Interviewer: The target is a Lactobacillus response regulator: MAFLTFERRLGAIDFIVKSSDLDKTRARILYAIENAIDKISKFDYIKRNTFSYRFGQEIKNISLDDVIYITTTNVGHKLQLVKKTGWAEFIGSLKDIPTIYSQLVQISQSCVINPHNVQNIDLKEKKIIFINGDIEYFSVRNTRKVKTLFKM

The starting minibinder is: QQQREQDGPNTAANRRLRRLQRLQRALQRLQRRQRRRRQRQQQGQQQQEEDEDDDDDDEPDLRLIASLLAA

Computed backbone of the complex, before any changes:
């Protein structure tokens, strides 16, 4: 008698779990999880691909792809950001830039580059030509870093 | 506030201004490193690693200056 009642309860539970209402609820949860994963992935991509700097009272956010190189100026703690379209000065320390932005690489005492915006490299002359036509030279102690970065 | 900027395309005038800025900065970096080497020598300090680092840092600036003057 107790065995038959127990089988009916298990059968009813199994029917409820396999019902279209539970299947629809599970599908809604999976869909919400997929959307949350997509949203988190897009946020991480934007965060990883944004360069941020202070200009006056503003924080400016640009695509890292717009960064060509960053150089020191003749004013302490002032840097020049050279972009695909234009340039801007901002307060910062050059050595800190690669620690914040792993995509950016220091090639000399005075220059940090975006490797994706390099047009040509001449290892013999230790010369880098950017997509905007500007030229920079890297130091001897950075030669291995440049070779590794560009798989040379 | 002394932050400067330039927006827009990379015009010939903008390239010339940037070239002059880069030339001036490279010359100033060379001067600063030479002053530091002289100060270490005058103070009797023997800092061979720092002198070698300054020499390694001079070369990119000398090459950049030569390139900017030739163009």
């Amino acid at each position: 008698m107790a065995f038959l009642t127990f089988e009916r309860r298990l059968g009813a539970i199994d029917f409820i779990v396999k019902s279209s209402d539970l299947d629809k609820t599970r599908a809604r949860i999976l869909y919400a999880i997929e959307n949350a994963i997509d949203k988190i992935s897009k946020f991480d991509y934007i965060k990883r691909n944004t360069f941020s700097y202070r200009f006056g009272q503003e924080i400016k956010n640009i695509s890292l792809d717009d960064v060509i190189y960053i150089t020191t100026t003749n004013v302490g703690h002032k840097l020049q950001l050279v972009k695909k379209t234009g340039w801007a000065e901002f307060i910062g320390s050059l050595k800190d830039i690669p620690t914040i932005y792993s995509q950016l690489v220091q090639i000399s005492q005075s220059c940090v580059i975006n490797p994706h915006n390099v047009q040509n490299i001449d290892l013999k002359e230790k010369k880098i030509i950017f997509i905007n036509g500007d030229i920079e030279y890297f130091s001897v102690r950075n030669t291995r870093k440049v070779k590794t970065l560009f798989k040379m | 506030q002394q932050q400067r900027e330039q927006d827009g395309p990379n015009t010939a005038a903008n390239r010339r201004l940037r070239r002059l800025q880069r030339l001036q900065r490279a010359l100033q970096r060379l001067q600063r490193r030479q002053r530091r080497r002289r100060q270490r020598q005058q103070q009797g300090q023997q800092q061979q690693e720092e002198d070698e680092d300054d020499d390694d840092d001079d070369e990119p600036d000398l090459r950049l200056i030569a390139s900017l003057l030739a163009a």

Designer: Every structure and binding outcome here is computed, not measured.

Interviewer: Is binding impaired by lysine in place of the binder's Arg4, threonine for Gln6, leucine for Arg33 and valine for Ser67?

Designer: Yes, severely, the prediction says. The original residues touch the target's Glu89, Trp87, Gln109 and Tyr137, respectively. The mutant has no reliable placement, so no single loss can be blamed.

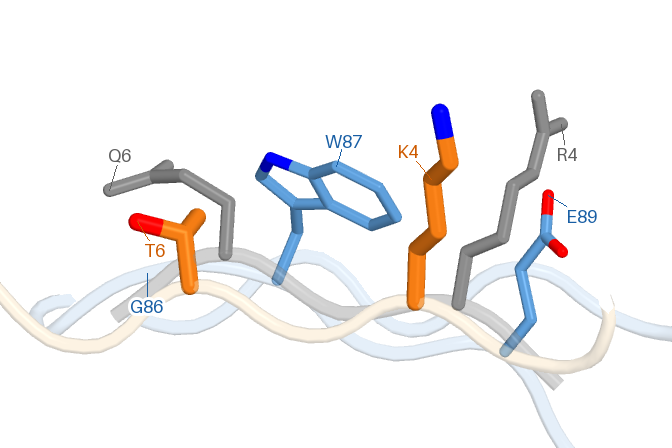
Lysine for Arg4 and threonine for Gln6 (old side chains gray, new orange), near target Trp87 and Glu89 (blue). The close-ups each come from a single predicted structure, whose polar contacts are dashed; the description keeps to bonds found in a majority of the models.

Interviewer: Suppose it had lysine in place of Gln1, arginine for Gln3, glutamine for Arg22 and proline for Asp57. Would it be a poorer binder?

Designer: Yes, a far poorer one is predicted, with no trustworthy pose. Arg22 and Asp57 can no longer form salt bridges to target Glu136 and Arg141, and proline may disturb the binder's second helix.

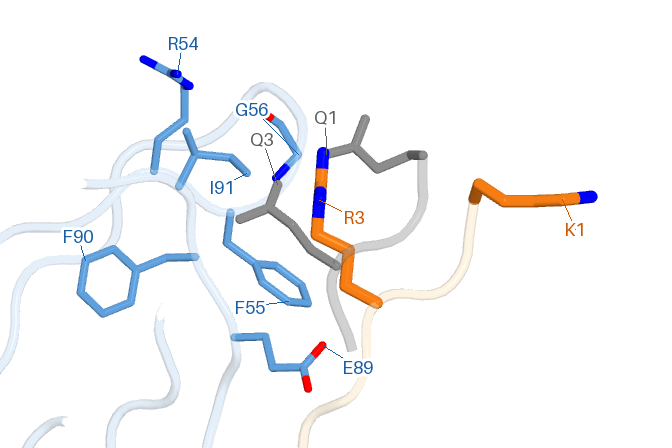
Arginine for Gln3 and lysine for Gln1, near target Phe55 and Glu89.

Interviewer: What would happen with tryptophan in place of Gln2, lysine for Arg4, phenylalanine for Gly8 and isoleucine for Arg22?

Designer: Predicted binding weakens greatly, despite new aromatic packing. Lys4 keeps the backbone hydrogen bonds to target Glu89 but loses the salt bridge, and Ile22 cannot pair with target Glu136. Those charge pairs may matter more than added bulk.

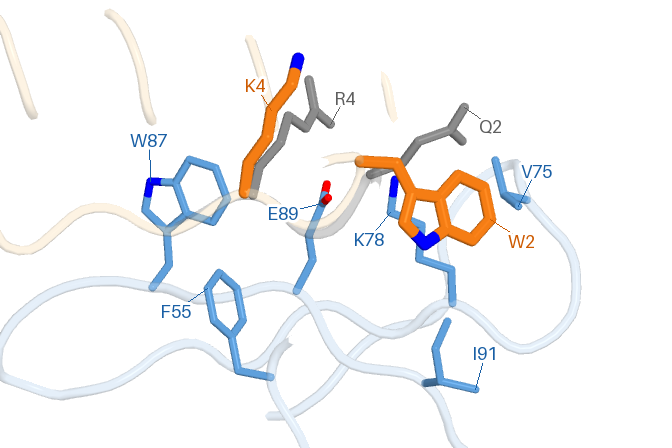
Lysine for Arg4 and tryptophan for Gln2, near target Lys78 and Glu89.

Interviewer: Does valine in place of Glu5, with threonine for Arg25, glycine for Arg33 and glutamine for Asp56, make a better or worse binder?

Designer: A worse one, as modelled. The binder shifts, and positions 5 and 56 lose their salt bridges to target Lys60 and Arg141, basic sites that plausibly prefer acidic partners.

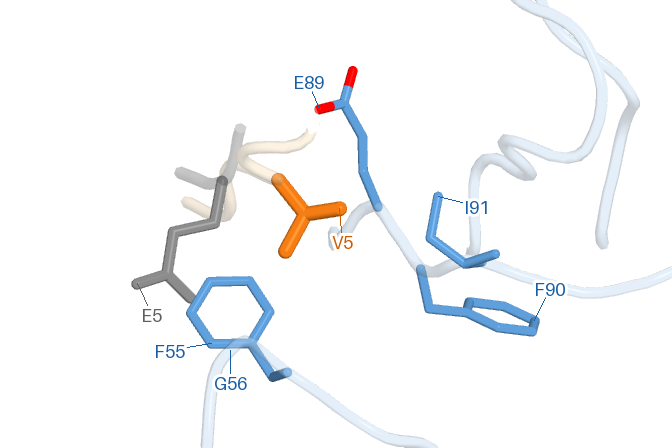
Valine for Glu5 near target Phe55 and Phe90, with the old binder laid onto the new pose.

Interviewer: I only have budget for improvements. Does serine in place of Arg25, with isoleucine for Pro60, qualify?

Designer: It doesn't; predicted binding is flat. Ser25 trades a hydrogen bond to target Gln80 for one to target Asn74's backbone, while Ile60 covers the same patch as proline.

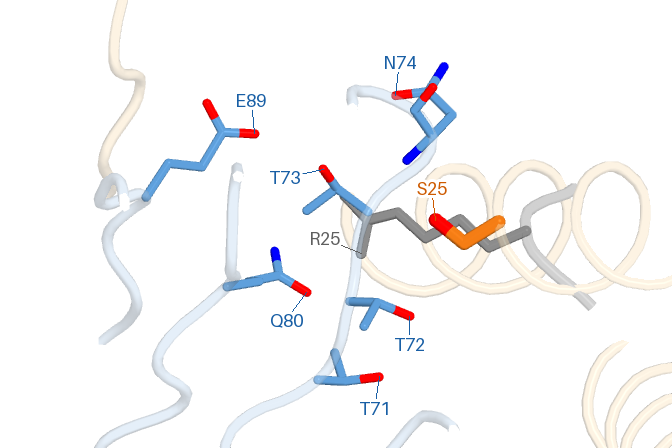
Serine for Arg25, near target Asn74 and Gln80.

Interviewer: Tell me whether affinity rises or falls with proline in place of Gln2, asparagine for Gly8, arginine for Ala26 and serine for Leu64.

Designer: Computed affinity falls sharply, and no dependable pose emerges. Gln2 and Gly8 originally make backbone hydrogen bonds to target Lys78 and Gly86, and Leu64 rests against target Tyr137. Altered backbone flexibility or lost hydrophobic packing could contribute.

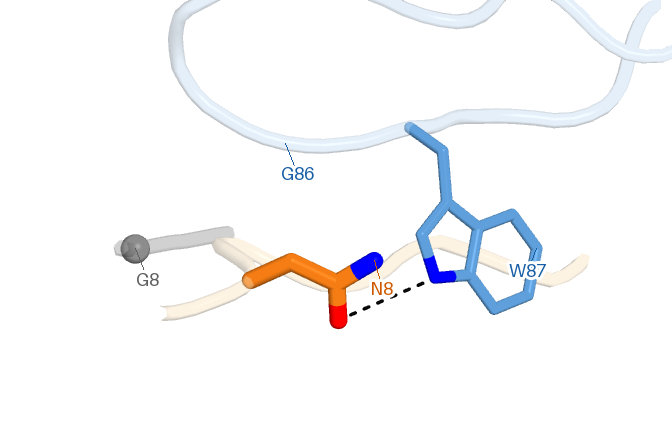
Asparagine for Gly8, near target Gly86 and Trp87.

Interviewer: Is binding impaired by valine in place of Glu5 and lysine for Asn10?

Designer: Yes, in the prediction. Position 10 has little contact to lose, but Val5 forfeits the bridge to target Lys60, and the binder's Gln2 and Gln3 lose hydrogen bonds. This again suggests that Glu5 helps anchor the strand.

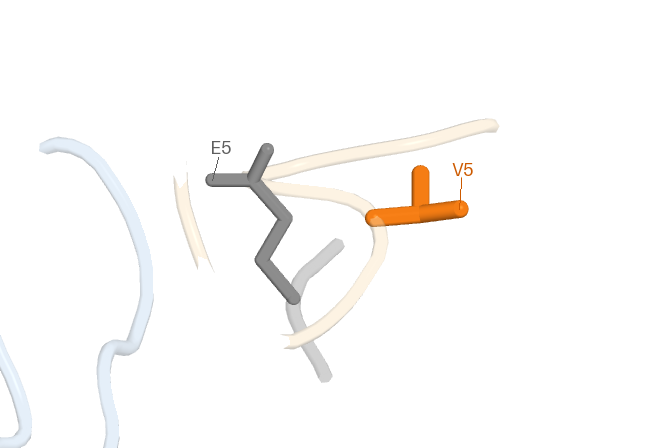
Valine for Glu5, with the old binder laid onto the new pose.

Interviewer: Suppose it had asparagine in place of Gly8, lysine for Arg36, alanine for Leu64 and arginine for Ser67. Would it bind more poorly?

Designer: Yes, poorer binding is expected. Asn8 loses the backbone bond to target Gly86, Ala64 offers target Tyr137 a smaller side chain, and Arg67 sits near target Lys127, which may repel it.

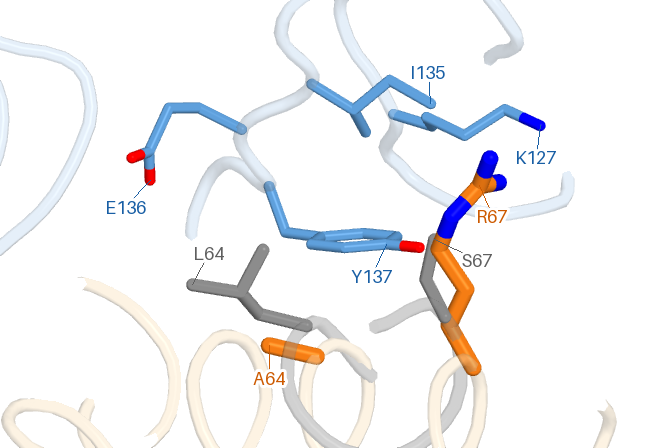
Arginine for Ser67 and alanine for Leu64, near target Lys127 and Tyr137.

Interviewer: What would happen with leucine in place of Gln3, methionine for Gln21, glutamate for Asp56 and glutamine for Asp57?

Designer: Little change is predicted. Leu3 exchanges hydrogen bonds for broader packing around target Phe55, Phe90 and Ile91. Meanwhile Met21 loses the bond to target Gln80, and Gln57 the bridge to target Arg141. Gains and losses may cancel.

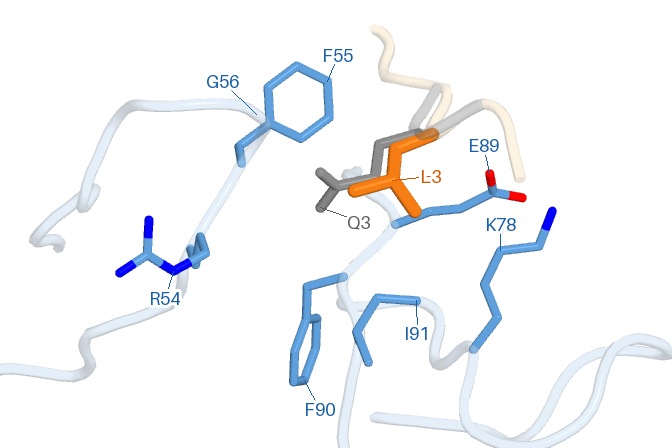
Leucine for Gln3, near target Phe55, Phe90 and Ile91.

Interviewer: Does glutamate in place of Gln3, with alanine for Arg29, make a better or worse binder?

Designer: Neither; the mutant is modelled as comparable. Glu3 stays against target Phe55 without glutamine's hydrogen bonds, and Ala29 only grazes target Ser110. New packing elsewhere may compensate.

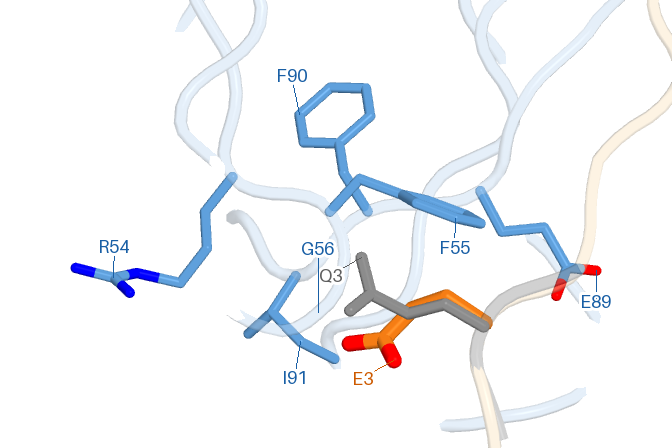
Glutamate for Gln3, near target Phe55 and Glu89.

Interviewer: Does methionine in place of Arg22, with tryptophan for Glu59, qualify for my budget?

Designer: It doesn't; predicted binding goes down. Both new side chains touch the target, but salt bridges to its Glu136 and Lys126 disappear. Nonpolar contact seems a poor exchange on this charged surface.

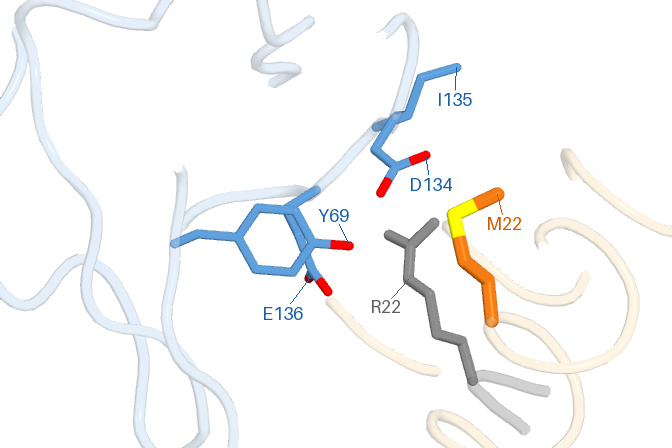
Methionine for Arg22, near target Asp134 and Glu136.

Interviewer: Tell me whether methionine in place of Arg22, with arginine for Asp57, gains or loses affinity.

Designer: It loses a great deal of predicted affinity, and its placement is uncertain. Besides removing Arg22's charge, it reverses the charge that pairs with target Arg141, possibly turning attraction into repulsion.

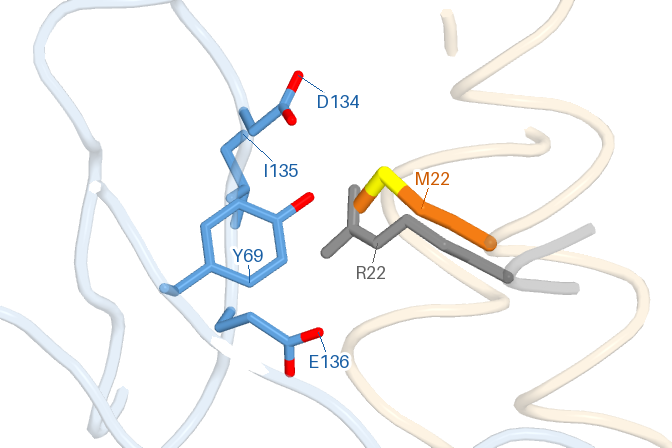
Methionine for Arg22, near target Tyr69, Ile135 and Glu136.

Interviewer: Is binding impaired by leucine in place of Gln3 and asparagine for Arg25?

Designer: Not at all; predicted binding is enhanced, and this mutant becomes the baseline. Leu3 gives up hydrogen bonds to lie against the target's hydrophobic Phe55, Phe90 and Ile91. Asn25 bonds to target Asn74's backbone instead of Gln80, and binder Arg22 gains a bridge to target Asp134. Similar contacts at positions 3 and 25 appear in earlier mutants without benefit, so neither substitution earns sole credit.

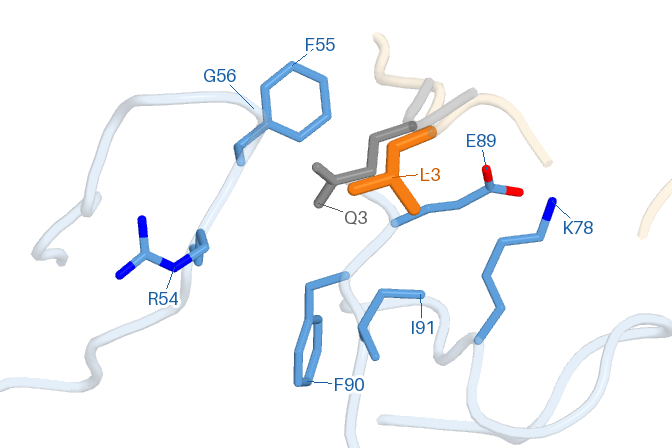
Leucine for Gln3, near target Phe55, Lys78 and Ile91.

Interviewer: Suppose this baseline had serine in place of Gly8 and glutamine for Glu59. Would it be a poorer binder?

Designer: No, it is predicted to be about as good. Gly8 now barely reaches the target anyway, and Glu59's lost bridge to target Lys126 appears dispensable.

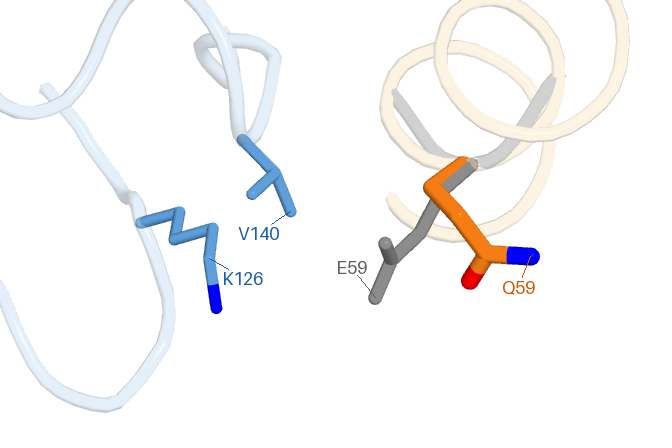
Glutamine for Glu59, near target Lys126 and Val140.

Interviewer: What would happen with glutamate in place of Leu17, phenylalanine for Arg18, and alanine for both Gln28 and Asp53?

Designer: Binding is predicted to improve, and all four join the baseline. Phe18 gives up arginine's polar bonds to target Tyr69 and Asp134 and nestles against target Gln80, Val82 and Trp87, a surface that plausibly suits a ring. Glu17 makes no steady contact, Ala28 still touches target Asn74, and Ala53 loses a bridge to target Arg141. Phe18 is a likely contributor, though no mutant isolates it.

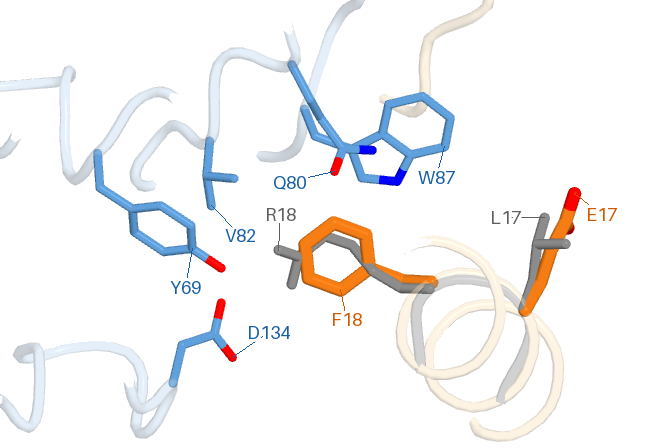
Phenylalanine for Arg18 and glutamate for Leu17, with target Val82 and Trp87.

Interviewer: Does glutamate in place of Gln6, with tyrosine for Phe18, serine for Glu59 and lysine for Arg63, make a better or worse binder?

Designer: A far worse one, by prediction. Tyr18 gains hydrogen bonds but leaves target Gln80 and Trp87. Bridges to target Lys126 and Glu125 vanish, and binder Asp56 loses hydrogen bonds to the target's backbone. These losses may add up.

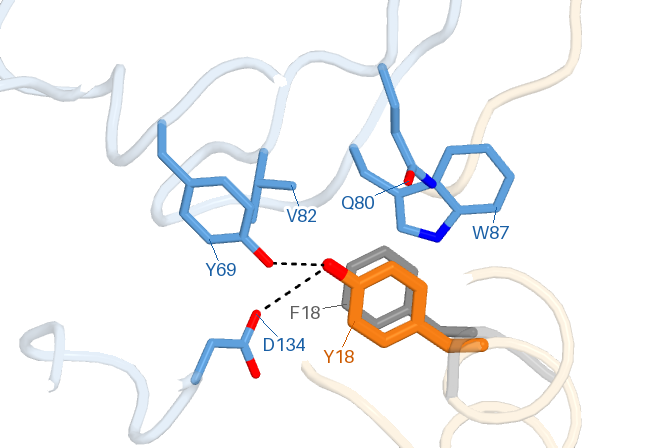
Tyrosine for Phe18, near target Tyr69, Trp87 and Asp134.

Interviewer: Does phenylalanine in place of Gln6, with histidine for Ser67, qualify as an improvement?

Designer: It doesn't; computed binding is flat. Phe6 preserves the backbone pairing and packing with target Trp87. His67 adds contact with target Ile135, while binder Asp7 loses its bridge to target Lys83.

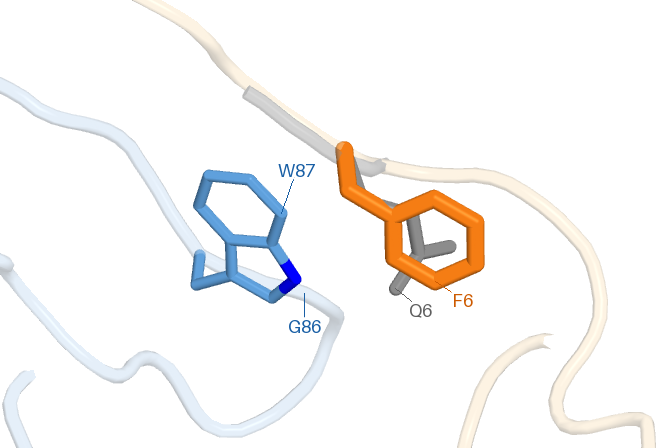
Phenylalanine for Gln6, near target Gly86 and Trp87.

Interviewer: Which design is best overall?

Designer: The predictions favor the one carrying Leu3, Glu17, Phe18, Asn25, Ala28 and Ala53, whose interface is confidently modelled: QQLREQDGPNTAANRREFRLQRLQNALARLQRRQRRRRQRQQQGQQQQEEDEADDDDDEPDLRLIASLLAA

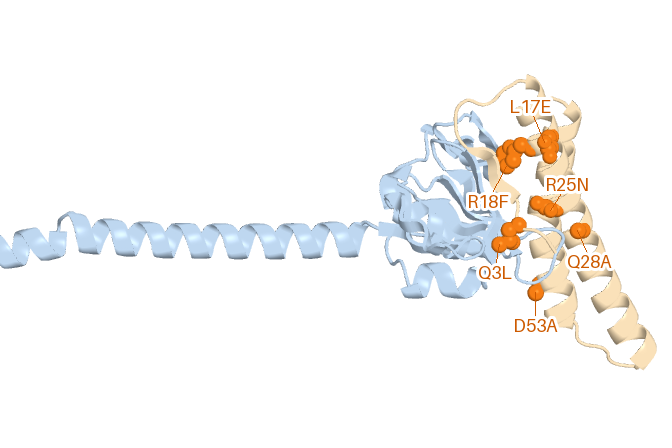
The final complex, with the target pale blue, the binder pale orange and the substituted side chains as orange spheres.

Interviewer: What does this target want from a binder?

Designer: The predictions favor hydrophobic packing flanked by charge pairs, although substitutions always come in groups here, so individual roles are inferred. The binder's strand pairs its backbone with target Trp87 and Glu89, while Arg4 and Glu5 bridge to target Glu89 and Lys60. Leucine suits position 3, beside target Phe55, and phenylalanine suits position 18, against target Val82 and Trp87.

Along the helices, they favor Arg22 facing target Asp134 and Glu136, a small polar residue at 25, and acidic Asp56 and Asp57 near target Arg141. Binder Pro60, Arg63 and Leu64 cover target Tyr137.

They disfavor uncharged replacements for Arg22, valine at 5, and arginine at 57 or 67, near the target's own positive charges.